# Substitutions in a nanobody designed against an Aliiglaciecola N-acetyltransferase domain-containing protein

Target, an N-acetyltransferase domain-containing protein from Aliiglaciecola: MSCTGTLVAQTERLNIRKVTTAEAFFILELVNDPDWIRHIGDRDIHNQADARRFIEDGPFVSYQKNGFGLYVFCDNRKNRPMGVCGMLQRTFLDAPDIGYAILPAYRRKGFTFEACQGVLQADCQRLGLKKVHAIISKENTQSINLIERLGFTFTKVIQHQQTDTLLYSFFK

Starting nanobody (numbered sequentially along the chain): EVKLVESGGGLVQPGGSLRLSCAASGSIFRFDLMGWYRQTPGKQRDLVADIWDNGGTNYGDSVKGRFTISRDNTKNTVYLQMNSLKPEDTAVYYCYGDIPMGGNYWGQGTQVTVSS

Here is the predicted structure of the unmutated complex.
């Protein structure tokens, strides 16, 4: 059974929960999606055991160290995992940044926007965050549009993986 | 448990060289970013250099042209070649790594002292 982790936020259509190892198959599918590989990179996760270790060494560690991390968002009717959304702590940024990914079957239905909105509201309030970043490649027009709709504003260009990357910021 | 272990620090004369390494253990995943910060007593940590898993690099202004960062993705290991060392390079050097799904990790630090 999946989508059973601690509830972080609820929206009209979604339950947003901490990831557990019960989502290992879903994570395996998501991190091997072509868009994930293109925009985030191949992490050599080939089976569910690899996916469980990735969950344990990534999101679980982030929850413990930071009090936030990447969450799974699930359909509130069928309780099916659809994508991930959450805050990340990166060493090169002075505030957390929001990240997200969604399986192809659930794209273009407003779910990512809804999940990000829920996470921003819940975690900014809970953690007292005054600023959240987003980093997006300039070619990723869909993500740029999404982040702008969420209320982020362009701050500057940064060098990320030898590619000009846009830094956006949301101020609470 | 993921751990970052630094090595290669020590005492060196001005103009000398040191090579730092930092190896990750206890993990099967690859960091998307690995790098080094340094700290002198009473000051905040400053970026020295970092390197993305695709080879993209970034350097602090004070070390450009003297330091070179590289990494071995198969070993989750990052290296810092430090040439033309100056007394102002004296600091504790901390290895770090970021992962795409959460978490950042820091090593315990290694002392570099540049003194005649």
């Amino acid at each position: 059974m999946s989508c059973t982790g601690t509830l972080v936020a609820q929206t009209e259509r979604l339950n947003i929960r901490k990831v557990t190892t019960a989502e290992a198959f879903f994570i395996l599918e998501l991190v091997n999606d072509p868009d994930w590989i293109r925009h985030i990179g191949d992490r050599d996760i080939h089976n569910q055991a690899d996916a469980r270790r990735f969950i344990e060494d990534g999101p679980f560690v982030s929850y413990q160290k930071n009090g936030f991390g990447l969450y799974v968002f699930c359909d509130n009717r069928k309780n099916r995992p659809m994508g991930v959304c959450g805050m990340l702590q990166r060493t090169f940024l002075d505030a957390p940044d929001i990240g997200y990914a969604i399986l192809p079957a659930y794209r273009r239905k407003g779910f990512t926007f809804e999940a990000c909105q829920g996470v921003l509201q819940a975690d900014c309030q809970r953690l007292g965050l005054k600023k959240v970043h987003a980093i997006i490649s300039k070619e990723n027009t869909q993500s740029i549009n999404l982040i702008e709709r969420l209320g982020f504003t362009f701050t500057k260009v940064i060098q990320h993986q030898q590619t000009d990357t846009l830094l956006y910021s949301f101020f609470k | 448990e993921v751990k970052l272990v630094e090595s290669g620090g020590g005492l060196v004369q001005p103009g000398g060289s040191l090579r730092l390494s930092c190896a990750a253990s206890g993990s099967i995943f690859r960091f998307d970013l690995m790098g080094w910060y340094r700290q002198t007593p009473g000051k905040q940590r400053d970026l020295v250099a970092d390197i993305w898993d695709n080879g993209g690099t970034n350097y602090g202004d004070s070390v450009k042209g003297r330091f070179t960062i590289s990494r071995d993705n198969t070993k989750n290991t990052v290296y810092l070649q430090m040439n033309s060392l100056k007394p102002e390079d004296t600091a504790v050097y901390y290895c770090y790594g970021d992962i795409p799904m959460g978490g950042n990790y820091w090593g315990q630090g290694t002392q570099v002292t540049v003194s005649s």

All structures and binding changes were predicted computationally, and none was measured in the lab.

## N104H/Y105H

The CDR3 substitutions N104H/Y105H were predicted to diminish binding sharply, so the starting nanobody remained the working design. N104 had hydrogen-bonded through its backbone to target K65, and Y105 to the target backbone at D57. The model could not place the double histidine candidate reliably, leaving the cause unresolved.

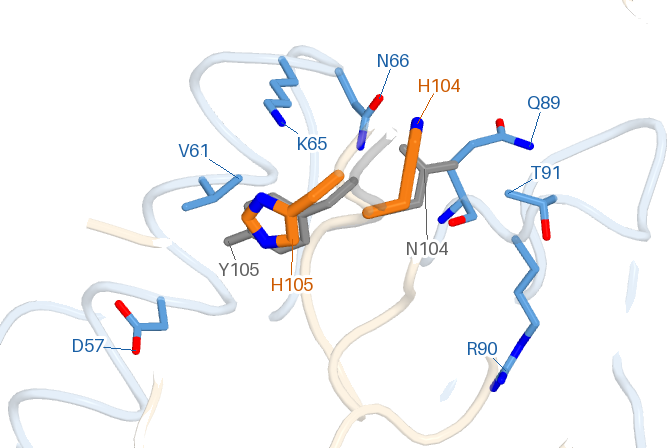
N104H/Y105H near target D57, K65 and N66, with old side chains in gray, new ones in orange and target residues in blue. In every panel, a dashed line is a polar contact in that particular model; a bond that most other predictions lack is treated as absent in the text.

## N54D/M101W

With N54D/M101W, the nanobody was more likely to bind, by the model, and this became the working design. In CDR2, N54 had only grazed target Q161, whereas D54 packed against Q161 and Q162 and hydrogen-bonded to Q162 through its backbone. Binder D53 also gained a hydrogen bond to Q161. In CDR3, M101 had rested on target W36 and L70, while W101 lay against R43, F54 and G58. A broad indole plausibly suits these arginine and aromatic neighbors, although either substitution could have supplied the gain.

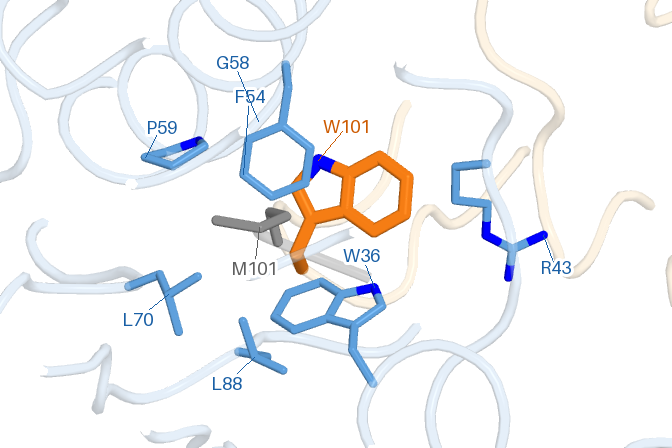
M101W among target W36, R43, F54, G58 and L70.

## L33V/W101R

L33V/W101R came out far behind in the prediction, with no dependable binding geometry. Valine shortened a CDR1 side chain that had packed on target F92. Arginine brought a positive charge to a largely hydrophobic site beside target R43, so both lost packing and repulsion were possible causes.

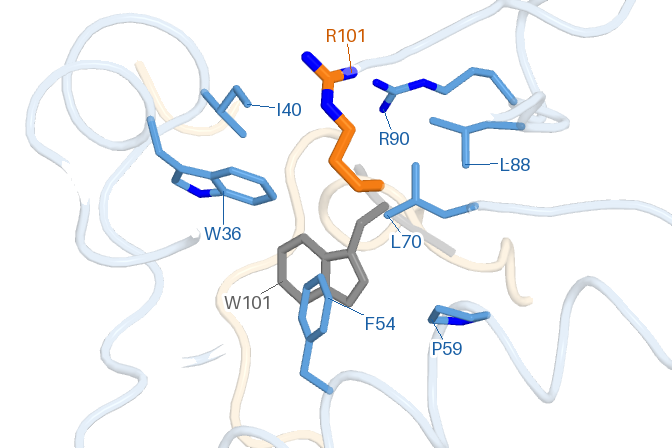
W101R near target W36, I40, F54 and L70.

## F29H/G103V

F29H/G103V left predicted binding about unchanged and was not kept. In CDR1, F29 had packed against target I45, D50, R53 and F54, but the more polar H29 lay against D57 instead. In CDR3, V103 reached target G58, V61 and S62, where glycine had merely brushed Q89. This new packing may have offset the loss at position 29.

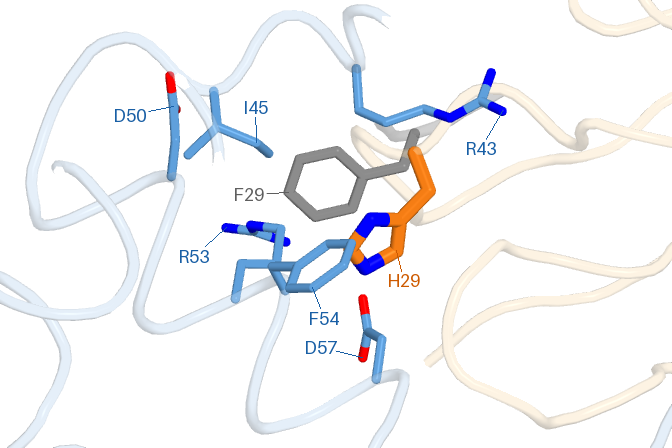
F29H near target I45, D50, R53, F54 and D57.

## W52F/D54N/G56S

The CDR2 candidate W52F/D54N/G56S came out roughly level in the prediction, and the working design stood. F52 retained tryptophan's packing on target H160 and Q161 but not F92. N54 made no consistent contact, while S56 packed on target Q162, which glycine had hardly reached. Serine may have compensated for the missing aspartate, as may a new hydrogen bond from binder N104 to the target backbone at Q89.

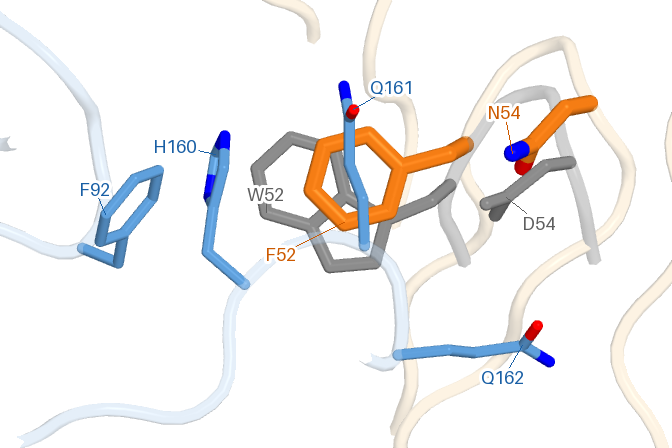
W52F/D54N beside target F92, H160, Q161 and Q162.

## D54E/D98Y/G103M

By the model, D54E/D98Y/G103M was far less likely to bind, and it had no reliable placement. All three substitutions added bulk. In CDR3, D98 had hydrogen-bonded to both the backbone and side chain of target T91, an arrangement a large phenol would probably disrupt, but the individual effects could not be separated.

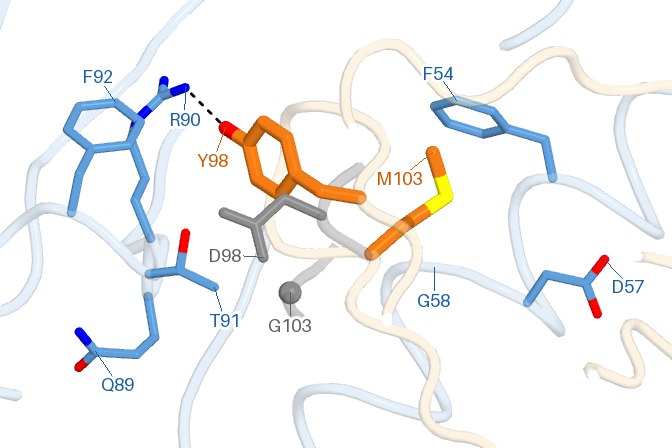
D98Y/G103M near target D57, G58, Q89, R90 and T91.

## I28N/R30K/G102D

A large drop in binding was predicted for I28N/R30K/G102D. In CDR1, I28 had packed on target R53 and R30 had hydrogen-bonded to the target backbone at D42. In CDR3, the backbone of G102 had bonded to target S62. Aspartate might have crowded or constrained that loop, but no trustworthy complex emerged to support an explanation.

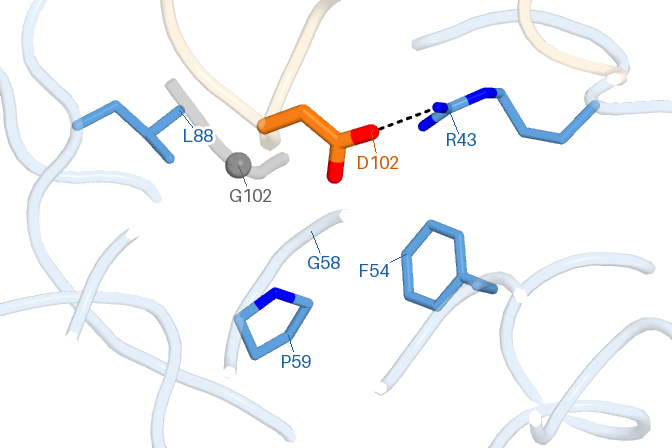
G102D near target F54, G58, P59 and L88.

## F29K/Y96L

F29K/Y96L came out behind in the prediction. L96, at the base of CDR3, packed on target T91 as tyrosine had, whereas K29 kept none of phenylalanine's contacts. A positive side chain probably suited the patch around target I45, R53 and F54 poorly. The salt bridge to target R43 also shifted from binder D53 to binder D32.

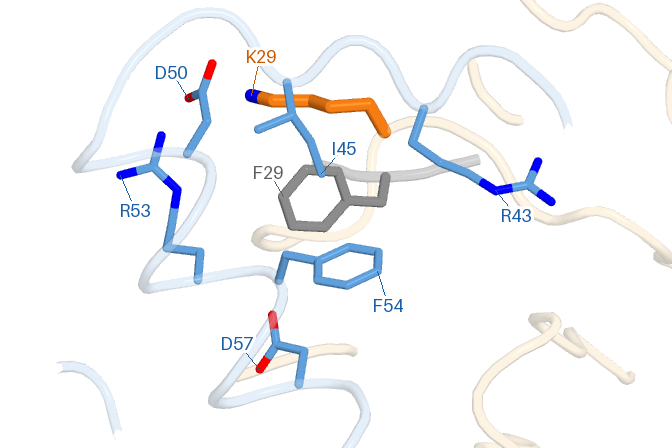
F29K near target I45, D50, R53 and F54.

## D32Y/D53E

D32Y/D53E was predicted to boost binding and was carried forward. In CDR1, Y32 replaced aspartate's salt bridge to target R90 with a hydrogen bond. In CDR2, the longer E53 kept the salt bridge to target R43 but gave up the hydrogen bond to Q161. The backbones of binder R30 and P100 gained hydrogen bonds to target R43 and R90, respectively, suggesting that the loops fitted better around both arginines.

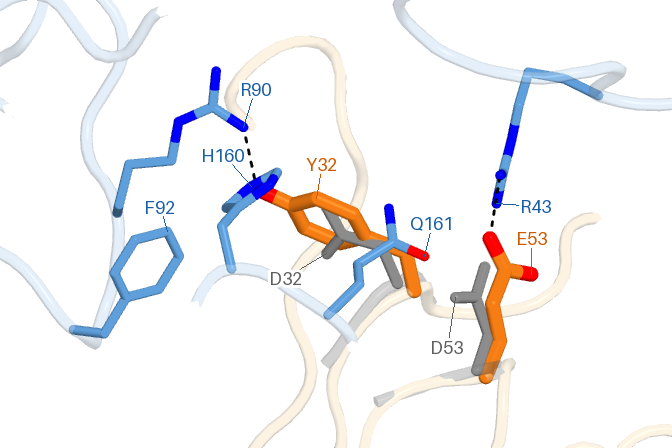
D32Y/D53E near target R43, R90, F92 and Q161.

## E53D/N104T

E53D/N104T fell far behind the new working design in the prediction. D53 kept the salt bridge to target R43 and regained the bond to Q161. T104 packed on target T91, whereas the N104 backbone had bonded to K65. Hydrogen bonds from the binder R30 backbone to target R43 and from binder D98 to the target T91 backbone disappeared, so the cost may have arisen away from the substituted sites.

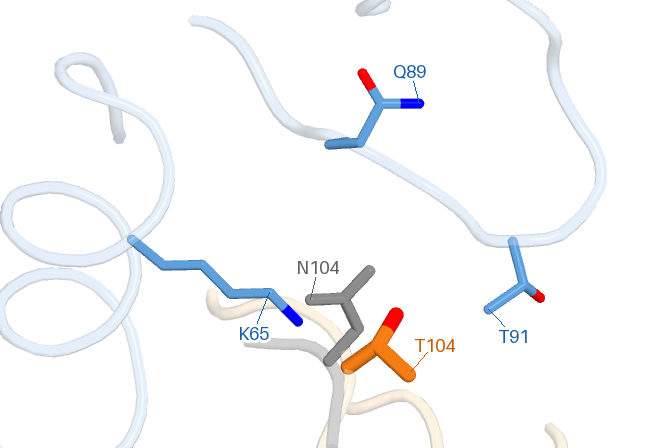
N104T near target K65, Q89 and T91.

## R30K/Y32N

The CDR1 pair R30K/Y32N made binding much less likely, by the model. R30 had formed a salt bridge with target D44 and a backbone hydrogen bond to R43, and Y32 had bonded to target R90. Both replacements only skimmed R43. Lysine evidently did not reproduce arginine's interactions despite sharing its charge, and asparagine probably lacked tyrosine's reach.

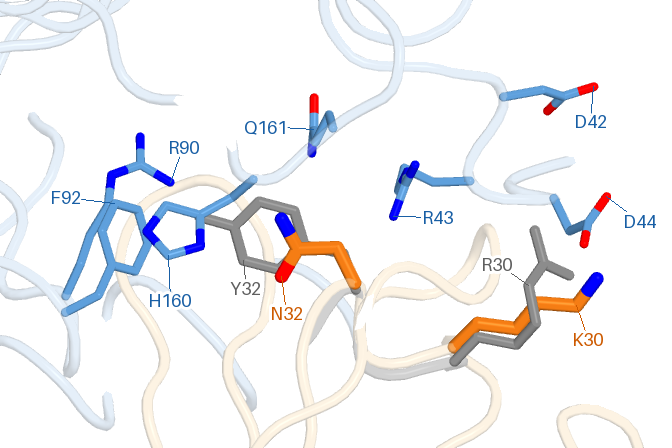
R30K/Y32N near target R43, D44, R90 and F92.

## W52F/D98E/I99L

W52F/D98E/I99L came out far ahead in the prediction and became the working design. F52 preserved the packing on target F92, H160 and Q161. E98 kept the hydrogen bond to the target T91 backbone and exchanged aspartate's other T91 contacts for packing and a salt bridge with R90. Its extra methylene plausibly let it pair with the arginine that no longer had binder D32 as a partner. L99, also in CDR3, packed on target D57, which isoleucine had scarcely touched.

Binder G26, Y37 and N104 gained hydrogen bonds to target R53, T91 and N66, respectively, while binder R30 lost its salt bridge to D44. No substitution could be credited alone.

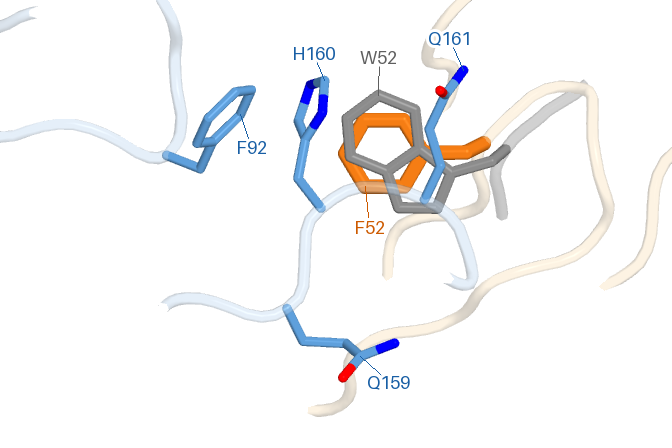
W52F beside target F92, H160 and Q161.

## G103A/N104T

G103A/N104T was predicted to diminish binding. A103 added packing on target G58 and V61. T104 made a backbone hydrogen bond to target K65 but lacked asparagine's bonds to N66 and the Q89 backbone, and the bonds from binder G26 and Y37 also vanished. A branched threonine may have been a poor stand-in for the amide.

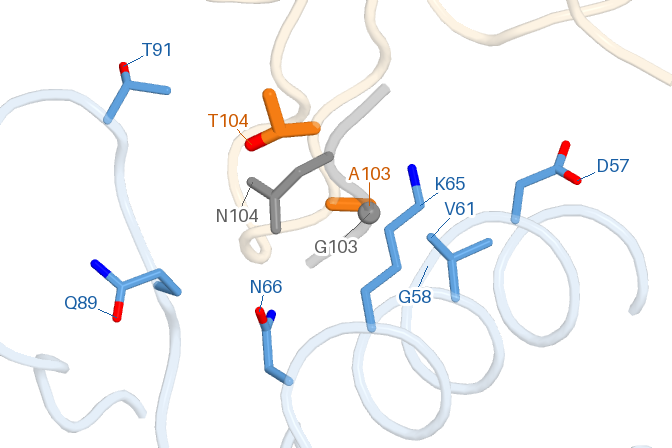
G103A/N104T near target G58, V61, K65, N66 and Q89.

## F29L/D54N

The F29L/D54N candidate was less likely to bind, by the model. L29 covered the same target residues as phenylalanine: I45, R53 and F54. N54, however, only brushed target Q161 and lost aspartate's packing and hydrogen bonds at Q162. Unlike the earlier D54N candidate, this one had no serine at binder position 56 to take up that contact, which may explain the different outcome.

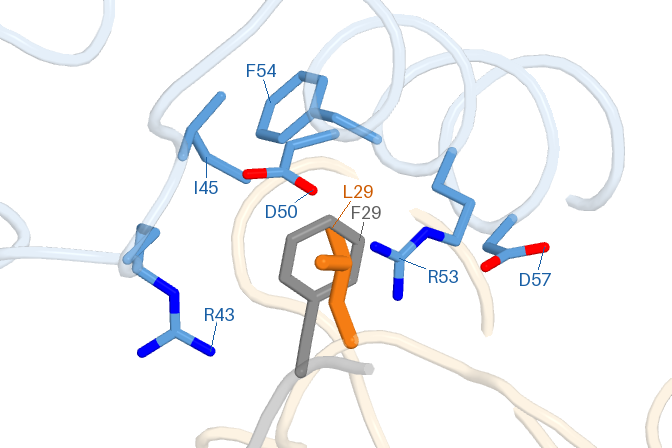
F29L against target I45, R53 and F54.

## D54N/W101F/G103A

D54N/W101F/G103A was predicted to diminish binding greatly. N54 again lost contact with target Q162, and A103 again packed on target G58 and V61. F101 rested on target W36, F54 and L70 but lacked tryptophan's R43 packing and hydrogen bond to the F54 backbone. A phenyl ring has no donor to replace the indole NH, so aromatic character alone may have been insufficient.

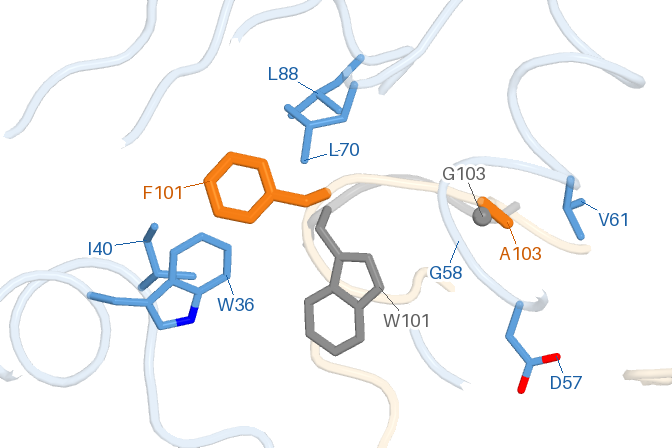
W101F/G103A near target W36, G58, V61 and L70.

## D54L/G102E/G103Y

In the prediction, D54L/G102E/G103Y finished far behind and could not be positioned with confidence. Leucine removed the polar side chain facing target Q162. Both CDR3 glycines had lain in light contact with the target helix around D57, G58 and S62. Large replacements may have crowded it, and glutamate may also have been repelled by D57.

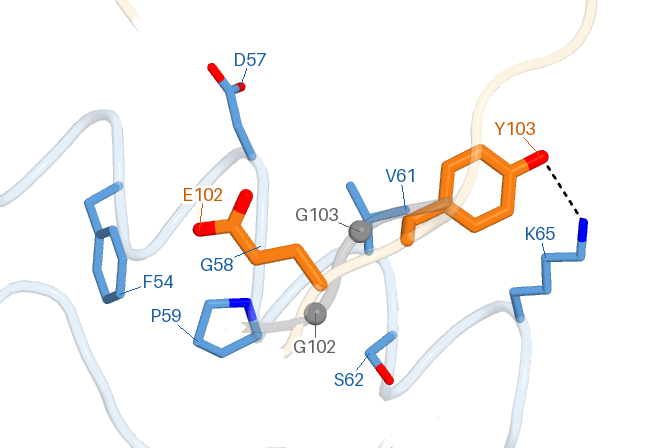
G102E/G103Y beside target D57, G58, V61 and S62.

## Y32D/F52W/W101M

Restoring three starting residues with Y32D/F52W/W101M left the nanobody far less likely to bind, by the model. Y32 had by now been packing on target F92 and H160, whereas D32 formed a salt bridge with R43. W52 matched phenylalanine's contacts. M101 packed on target W36, F54 and L70 without tryptophan's R43 contact or hydrogen bond. Binder E98 and P100 also lost hydrogen bonds to target T91 and R90, respectively, suggesting a looser CDR3.

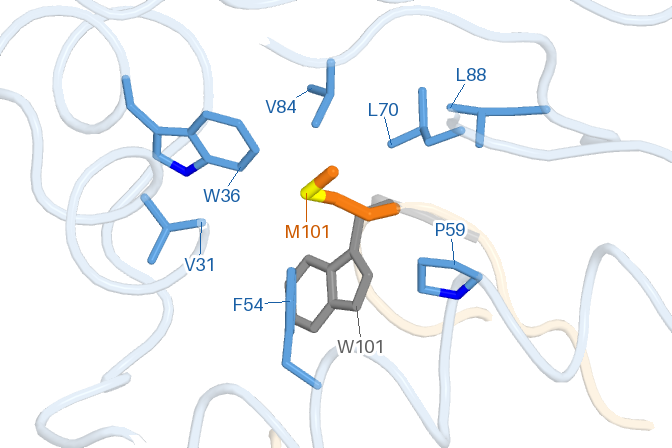
W101M among target W36, F54, L70 and L88.

## Final design

The best design came from the W52F/D98E/I99L candidate and carried D32Y/W52F/D53E/N54D/D98E/I99L/M101W relative to the start. It came out far ahead of the starting nanobody in the prediction, with a confidently modelled interface.

Final sequence: EVKLVESGGGLVQPGGSLRLSCAASGSIFRFYLMGWYRQTPGKQRDLVADIFEDGGTNYGDSVKGRFTISRDNTKNTVYLQMNSLKPEDTAVYYCYGELPWGGNYWGQGTQVTVSS

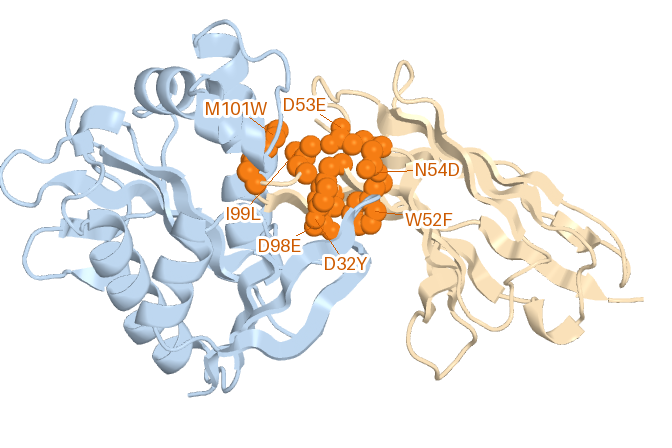
The final complex, with the target in pale blue, the binder in pale orange and side chains that differ from the start as orange spheres.

## What the predictions favored against this target

Because substitutions were made in groups, preferences at single positions remain inferences. The predictions favored tryptophan at binder position 101, packing on target W36, R43 and F54 and hydrogen-bonding to the F54 backbone. They also favored long acidic side chains opposite the target's arginines, with binder E53 facing R43 and binder E98 facing R90 while bonding to the T91 backbone.

Around target F92, H160 and Q161, the favored cover was aromatic or hydrophobic, supplied by binder Y32, L33 and F52. Binder F29 covered target I45, R53 and F54, and binder L99 rested on D57. Polar contacts completed the interface: binder D54 with target Q162, R30 with R43, Y37 with T91, N104 with N66 and Q89, and Y105 with D57.

The predictions argued against lysine at binder positions 29 and 30, short polar residues at 32, tyrosine at 98, arginine or smaller hydrophobes at 101, acids at 102, and threonine or histidine at 104. Replacing binder D54 was tolerated only in the candidate where S56 took up contact with target Q162.